# Editing a minibinder against a PqqD family protein

The target is a PqqD family protein.

Target sequence: MIKSIFKKLSKQKTRIQNQVNLYDLIPQRNFEYEINKENLVNILVPKFSNKFLVQNLLPRLKAPYIKIKLDEIGSAVWLEIDGQKNVGEIARQLEERFGERIQPIEERLAKFFAQLNSNKFITFKKKE

Starting binder sequence: MNLEEFIEIFVDDLVNLPYIKVERIEVEIEEDDDGKARLRLEIEYKKLNGDEKSFMLKVPLSAIFRFLDGDNEDIEALFDAIDDLFDYIFDN

All structures and outcomes here are computed predictions, and none has been confirmed by experiment.

## Leu17Asn

Calculations indicate that Leu17Asn is roughly neutral toward complex formation. The binder's loop leucine only grazes target Lys47 and Ile66, whereas asparagine hydrogen-bonds to the Lys47 backbone. Nearby, binder Pro18 and Tyr19 lose contacts, including a backbone hydrogen bond from Tyr19 to target Asn119, so gains and losses may cancel. The starting sequence remains the working design.

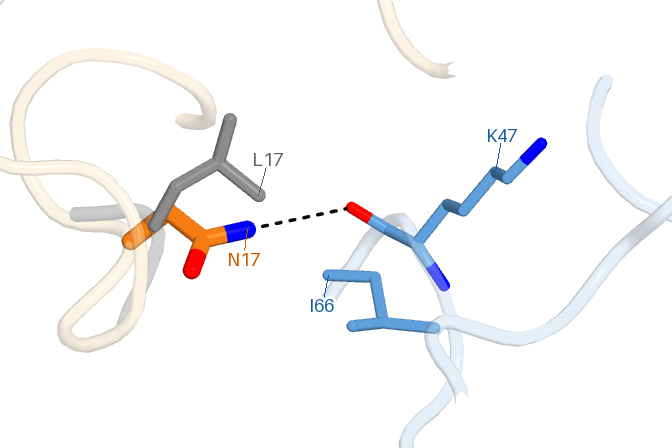
Leu17Asn beside target Lys47 and Ile66, with the old binder laid onto the new pose, the old side chain gray, the new one orange and target residues blue. In every panel, a dashed line is a polar contact in that particular model; only those that persist from model to model count as bonds in the text.

## Ile75Val and Phe79Val

The Ile75Val and Phe79Val variant is expected to bind about as well as the working design. Both edits shorten side chains on binder helix 3. Position 75 still just brushes target Arg60, while position 79 keeps target Arg60 and Leu61 but loses Leu57. New contacts with Arg60 from binder Phe67 and Asp71 may compensate. Neither edit is kept.

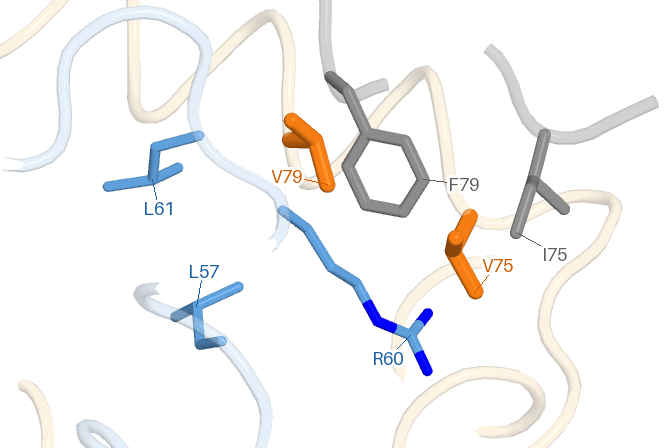
Ile75Val and Phe79Val with target Leu57, Arg60 and Leu61.

## Ile9Leu and Phe67Val

After Ile9Leu and Phe67Val, predicted affinity is essentially maintained. On binder helix 1, Leu9 retains target Asn50 and Leu53 but loses Phe52. On helix 2, Phe67 rests against target Phe52, Asn56 and Leu57, whereas valine scarcely reaches the latter two. Binder Phe6 picks up Leu57, perhaps making up for the missing ring. The working design is unchanged.

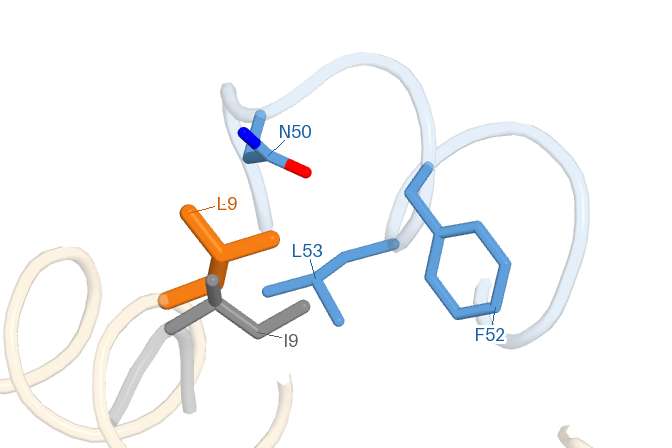
Ile9Leu with target Asn50, Phe52 and Leu53.

## Phe67Trp

Phe67Trp leaves predicted affinity about where it is. The larger ring preserves the packing against target Phe52, Asn56 and Leu57 and adds a hydrogen bond to the Asn56 backbone. Elsewhere, binder Tyr19 loses its bond to target Asn119, a reminder to weigh any new bond against the whole interface. The edit is not kept.

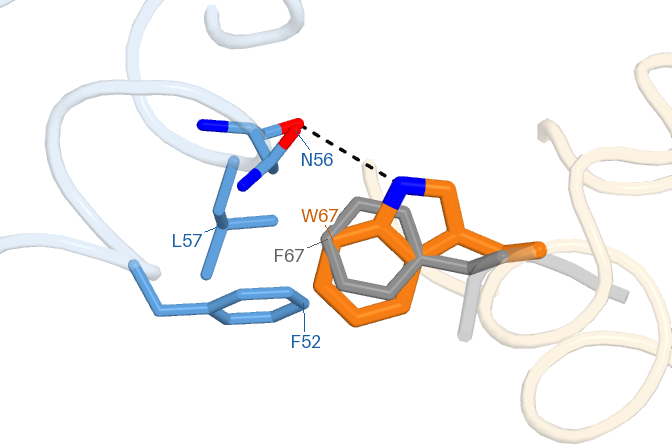
Phe67Trp with target Phe52, Asn56 and Leu57.

## Pro18Met and Phe86Val

Introducing Pro18Met and Phe86Val sharply lowers predicted affinity. The binder's loop proline nestles against target Val45, Asn119 and Phe121, while the flexible methionine only skims Asn119. On helix 3, Val86 holds target Lys47 and Phe48 but loses Ile66. Either loss of hydrophobic packing could explain the drop, and both edits are discarded.

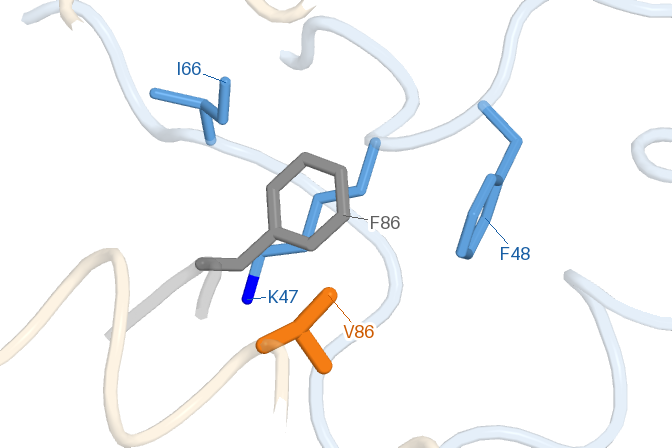
Phe86Val with target Lys47, Phe48 and Ile66.

## Pro18Thr and Asn72Gln

Calculations indicate that Pro18Thr with Asn72Gln disfavors complex formation. Binder loop position 72 hydrogen-bonds to target Arg60 with either amide. Thr18, however, trades all of proline's partners for target Lys120, and binder Phe86 loses target Ile66. The proline edit looks the likelier cause, though it is not tested alone. Neither edit carries forward.

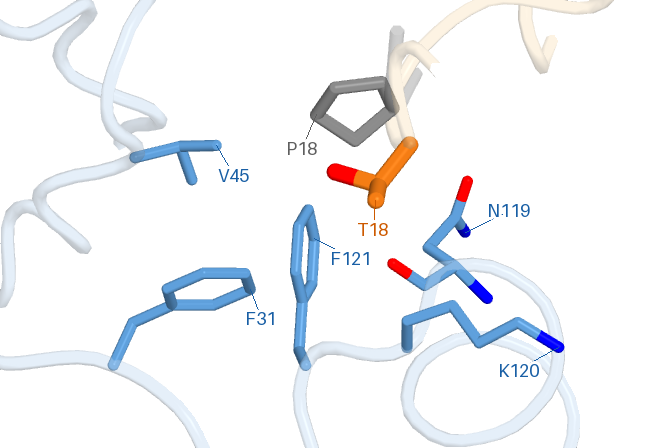
Pro18Thr with target Phe31, Val45, Asn119, Lys120 and Phe121.

## Phe10Ile and Asp83Val

Phe10Ile and Asp83Val are predicted to leave the binder far less able to bind. In the working design, Phe10 on helix 1 lies against target Phe48 and Leu57. Asp83 on helix 3 meets target Leu61 and Lys62 and hydrogen-bonds to the Lys62 backbone, which a valine side chain cannot do. The variant cannot be placed reliably on the target, so its contacts are unknown. Both edits are dropped.

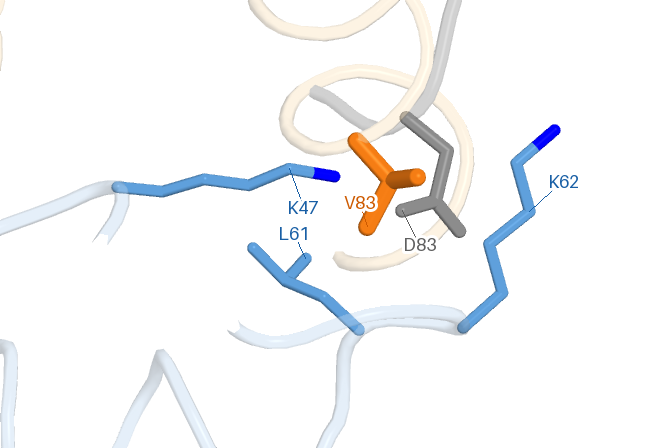
Asp83Val with target Lys47, Leu61 and Lys62, the variant laid onto the earlier design's pose.

## Asp13Glu and Phe86Asp

Following Asp13Glu and Phe86Asp, predicted affinity falls far below that of the working design. On binder helix 1, Glu13 preserves aspartate's hydrogen bonds to target Ser49 and Asn50. Binder Asp86 forms a salt bridge with target Lys47 but gives up the ring's packing on Lys47, Phe48 and Ile66, and the pose shifts. A charge probably suits this largely hydrophobic patch poorly, although Glu13 may contribute. Neither edit is kept.

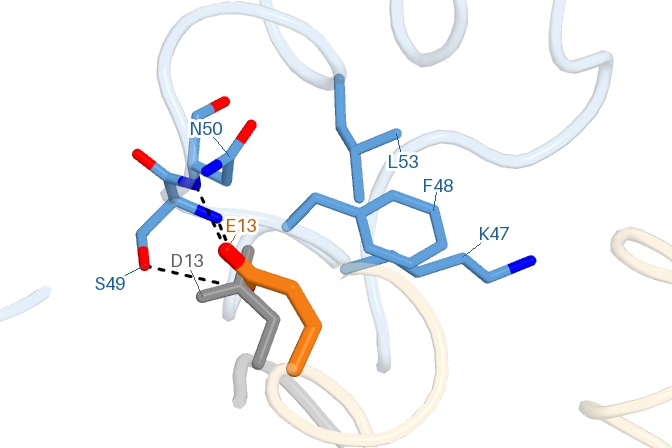
Asp13Glu with target Lys47, Phe48, Ser49, Asn50 and Leu53.

## Leu48Phe and Leu68Phe

Leu48Phe and Leu68Phe leave modelled affinity much as it is. Binder loop position 48, previously without a steady partner, now reaches target Gln115 and Asn119. On binder helix 2, position 68 loses its hold on target Phe52, so a bigger side chain does not guarantee more contact. The effects may offset each other, and the working design stands.

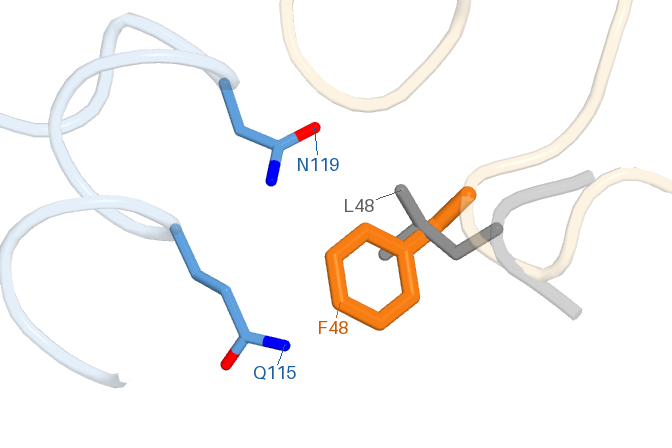
Binder Leu48Phe with target Gln115 and Asn119.

## Ile29Val and Phe90Tyr

Introducing Ile29Val and Phe90Tyr raises predicted affinity. Position 29, on binder strand 1, has no lasting target contact before or after. Position 90, on helix 3, leans on target Ile66 with either ring. The contacts do not explain the gain, and neither edit can be credited alone. Both enter the working design.

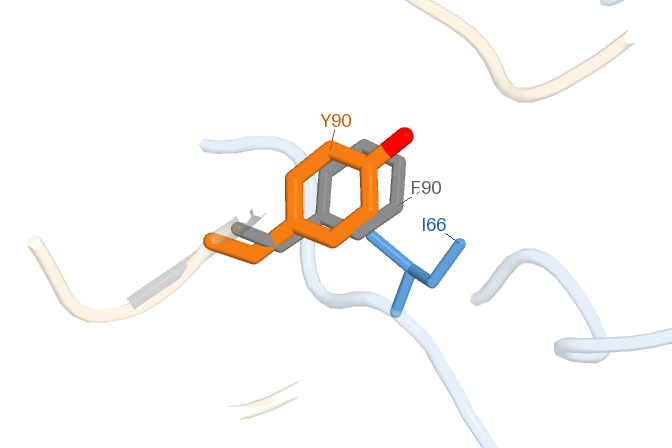
Phe90Tyr with target Ile66.

## Ile7Met

Calculations indicate that Ile7Met makes little difference to complex formation compared with the new working design. Although it sits on binder helix 1 among residues that meet the target, neither side chain makes steady contact, which probably explains the tolerance. Ile7 stays.

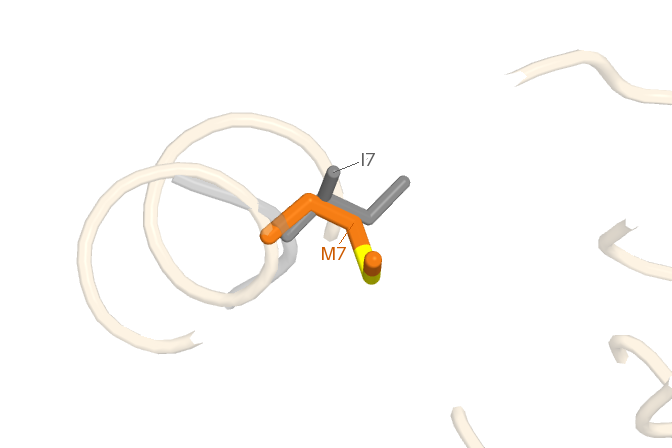
Ile7Met, with no target residue close enough to draw.

## Glu23Gln

The Glu23Gln variant is expected to be about as able to bind as the working design. The edit removes a negative charge from binder strand 1, but neither the acid nor the amide has a steady partner on the target. It is not carried forward.

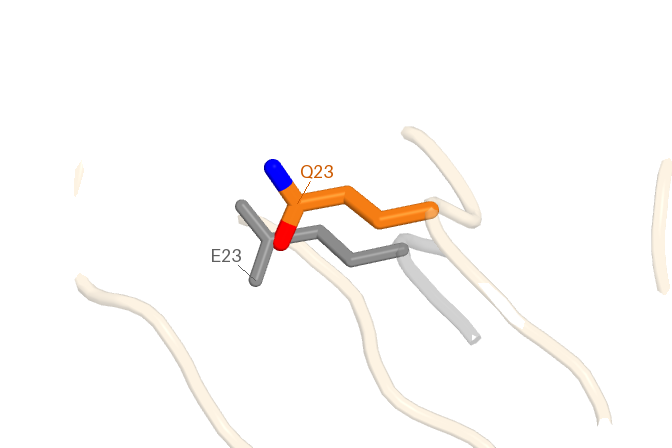
Glu23Gln, with no target residue near enough to show.

## Leu48Glu

Computed affinity is roughly maintained after Leu48Glu. Leucine in this binder loop makes no consistent target contact, and glutamate only grazes target Gln115 and Asn119. The position seems peripheral enough to accept a charge without benefiting from it. The binder keeps Leu48.

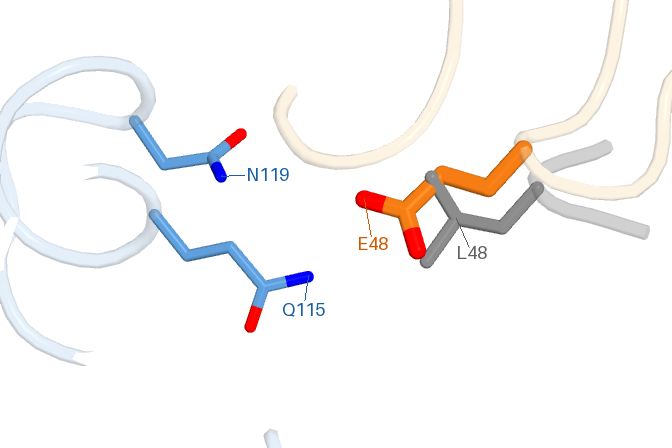
Leu48Glu with target Gln115 and Asn119.

## Phe67Leu

Phe67Leu leaves predicted affinity essentially as is. Leucine keeps target Leu57 but loses Phe52 and Asn56, while binder Phe6 gains contact with Phe52. Together with the valine and tryptophan designs, this suggests that position 67 accepts hydrophobic side chains of quite different sizes. Phe67 stays.

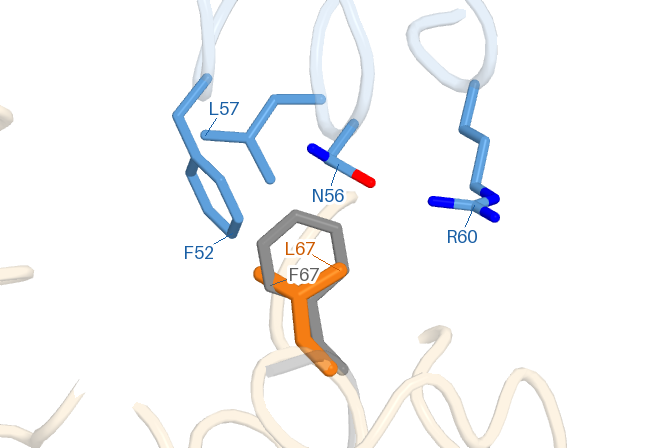
Phe67Leu with target Phe52, Asn56, Leu57 and Arg60.

## Asp83Asn and Phe86Asn

Introducing Asp83Asn and Phe86Asn greatly lowers predicted affinity. Binder helix 3 loses both the negative charge beside target Lys62 and the ring that covers target Lys47, Phe48 and Ile66. No trustworthy pose emerges, so new contacts cannot be read. Small neutral amides plausibly replace these features poorly, but their separate effects are unknown. Both edits are discarded.

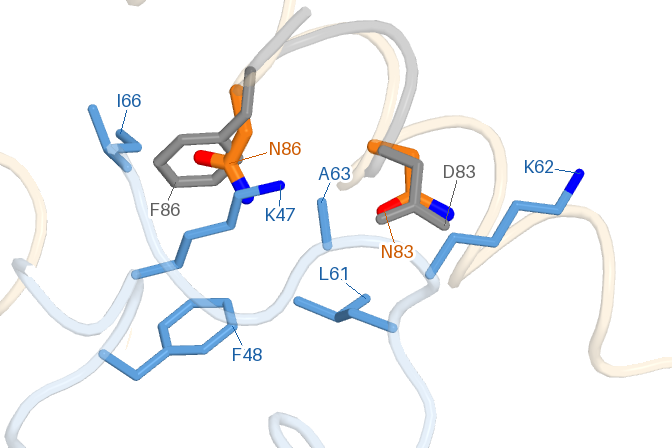
Asp83Asn and Phe86Asn with target Lys47, Phe48, Leu61, Lys62, Ala63 and Ile66.

## Phe10Val

Calculations indicate that Phe10Val is about neutral toward complex formation. Valine gives up target Phe48 and Leu57 and settles against Leu53, while binder Phe6 gains target Phe52. The ring thus appears dispensable, which points toward Asp83Val in the earlier pairing with Phe10Ile without proving it responsible. The working design retains Phe10.

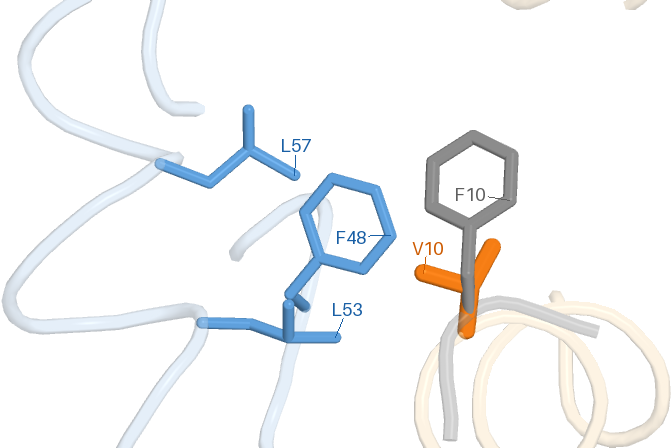
Phe10Val with target Phe48, Leu53 and Leu57.

## Tyr19His and Asp83Tyr

Tyr19His and Asp83Tyr are predicted to leave the binder less able to bind. In the working design, loop residue Tyr19 touches target Ile68, Asn119 and Phe121, and its backbone hydrogen-bonds to Asn119. Histidine keeps only Ile68 and Phe121. Binder Tyr83 loses aspartate's packing and its bond to the target Lys62 backbone. Either edit could contribute, and neither is kept.

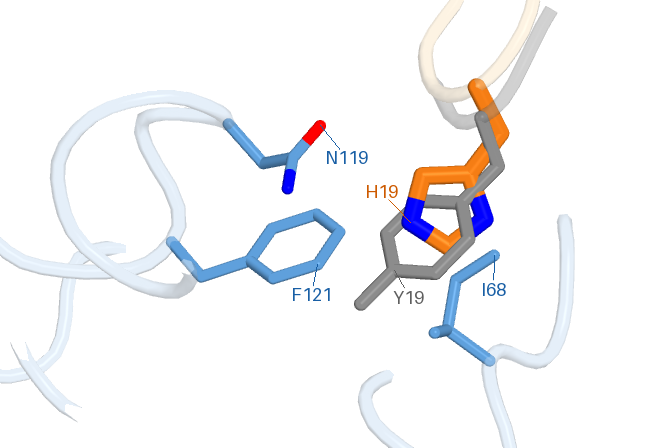
Tyr19His with target Ile68, Asn119 and Phe121.

## Tyr19Met

With Tyr19Met, predicted affinity increases over the working design. Methionine no longer packs against target Asn119, but it keeps the backbone hydrogen bond to that residue and the packing on target Ile68 and Phe121. Its flexible, nonpolar chain may fit these hydrophobic neighbors better, though no new contact accounts for the gain. The edit joins the working design.

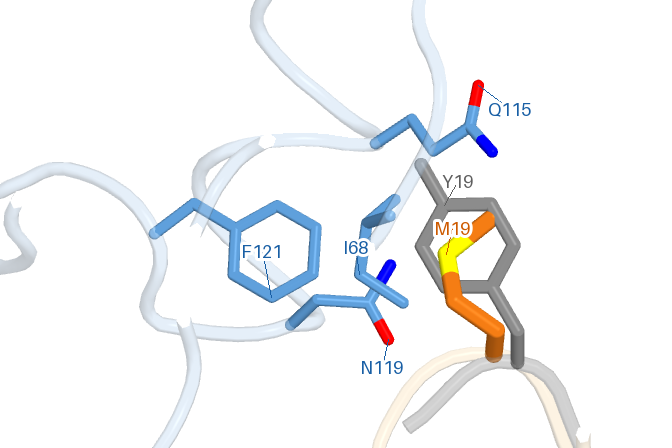
Tyr19Met with target Ile68, Gln115, Asn119 and Phe121.

## The final design: Tyr19Met, Ile29Val and Phe90Tyr

The best design overall carries Tyr19Met, Ile29Val and Phe90Tyr. It is predicted to bind far better than the starting binder, and its interface is modelled with confidence.

Final binder sequence: MNLEEFIEIFVDDLVNLPMIKVERIEVEVEEDDDGKARLRLEIEYKKLNGDEKSFMLKVPLSAIFRFLDGDNEDIEALFDAIDDLFDYIYDN

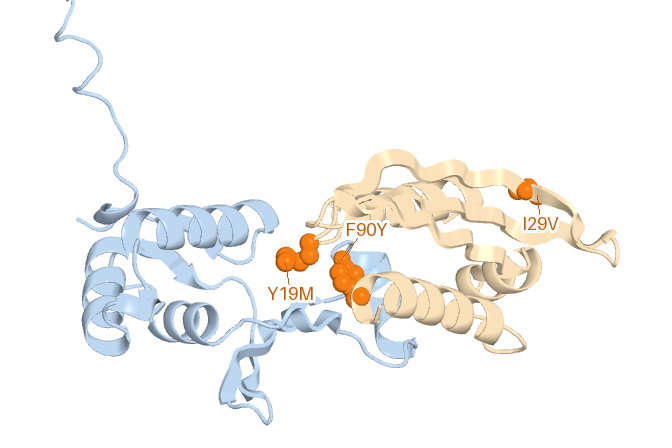
The whole final complex, with the target pale blue, the binder pale orange and side chains that differ from the start as orange spheres.

## What this target wants from a binder

The predictions favor a hydrophobic face over target Phe48, Phe52, Leu53, Leu57 and Leu61, supplied largely by binder Phe6, Ile9, Phe10, Phe67, Leu68, Phe79 and Ile82. Exact shape seems negotiable here, since other hydrophobic residues are tolerated at binder positions 9, 10, 67 and 79.

Polar contacts border this face. Binder Asp13 bonds to target Ser49 and Asn50, binder Asn72 to target Arg60, and binder Asp83 and Asp87 to target Lys62.

The predictions particularly favor keeping the binder's proline at 18, aspartate at 83 and aromatic ring at 86. Every design that replaces one of them fares worse, although each also carries a second edit. They also favor methionine at 19 against target Ile68 and Phe121, and tyrosine at 90 against target Ile66 in combination with binder Val29.

On this evidence, the changes to avoid are a small or polar residue at 86, loss of the carboxylate at 83 and replacement of Pro18. An added hydrogen bond or salt bridge does not ensure better predicted binding when existing contacts are lost along the way.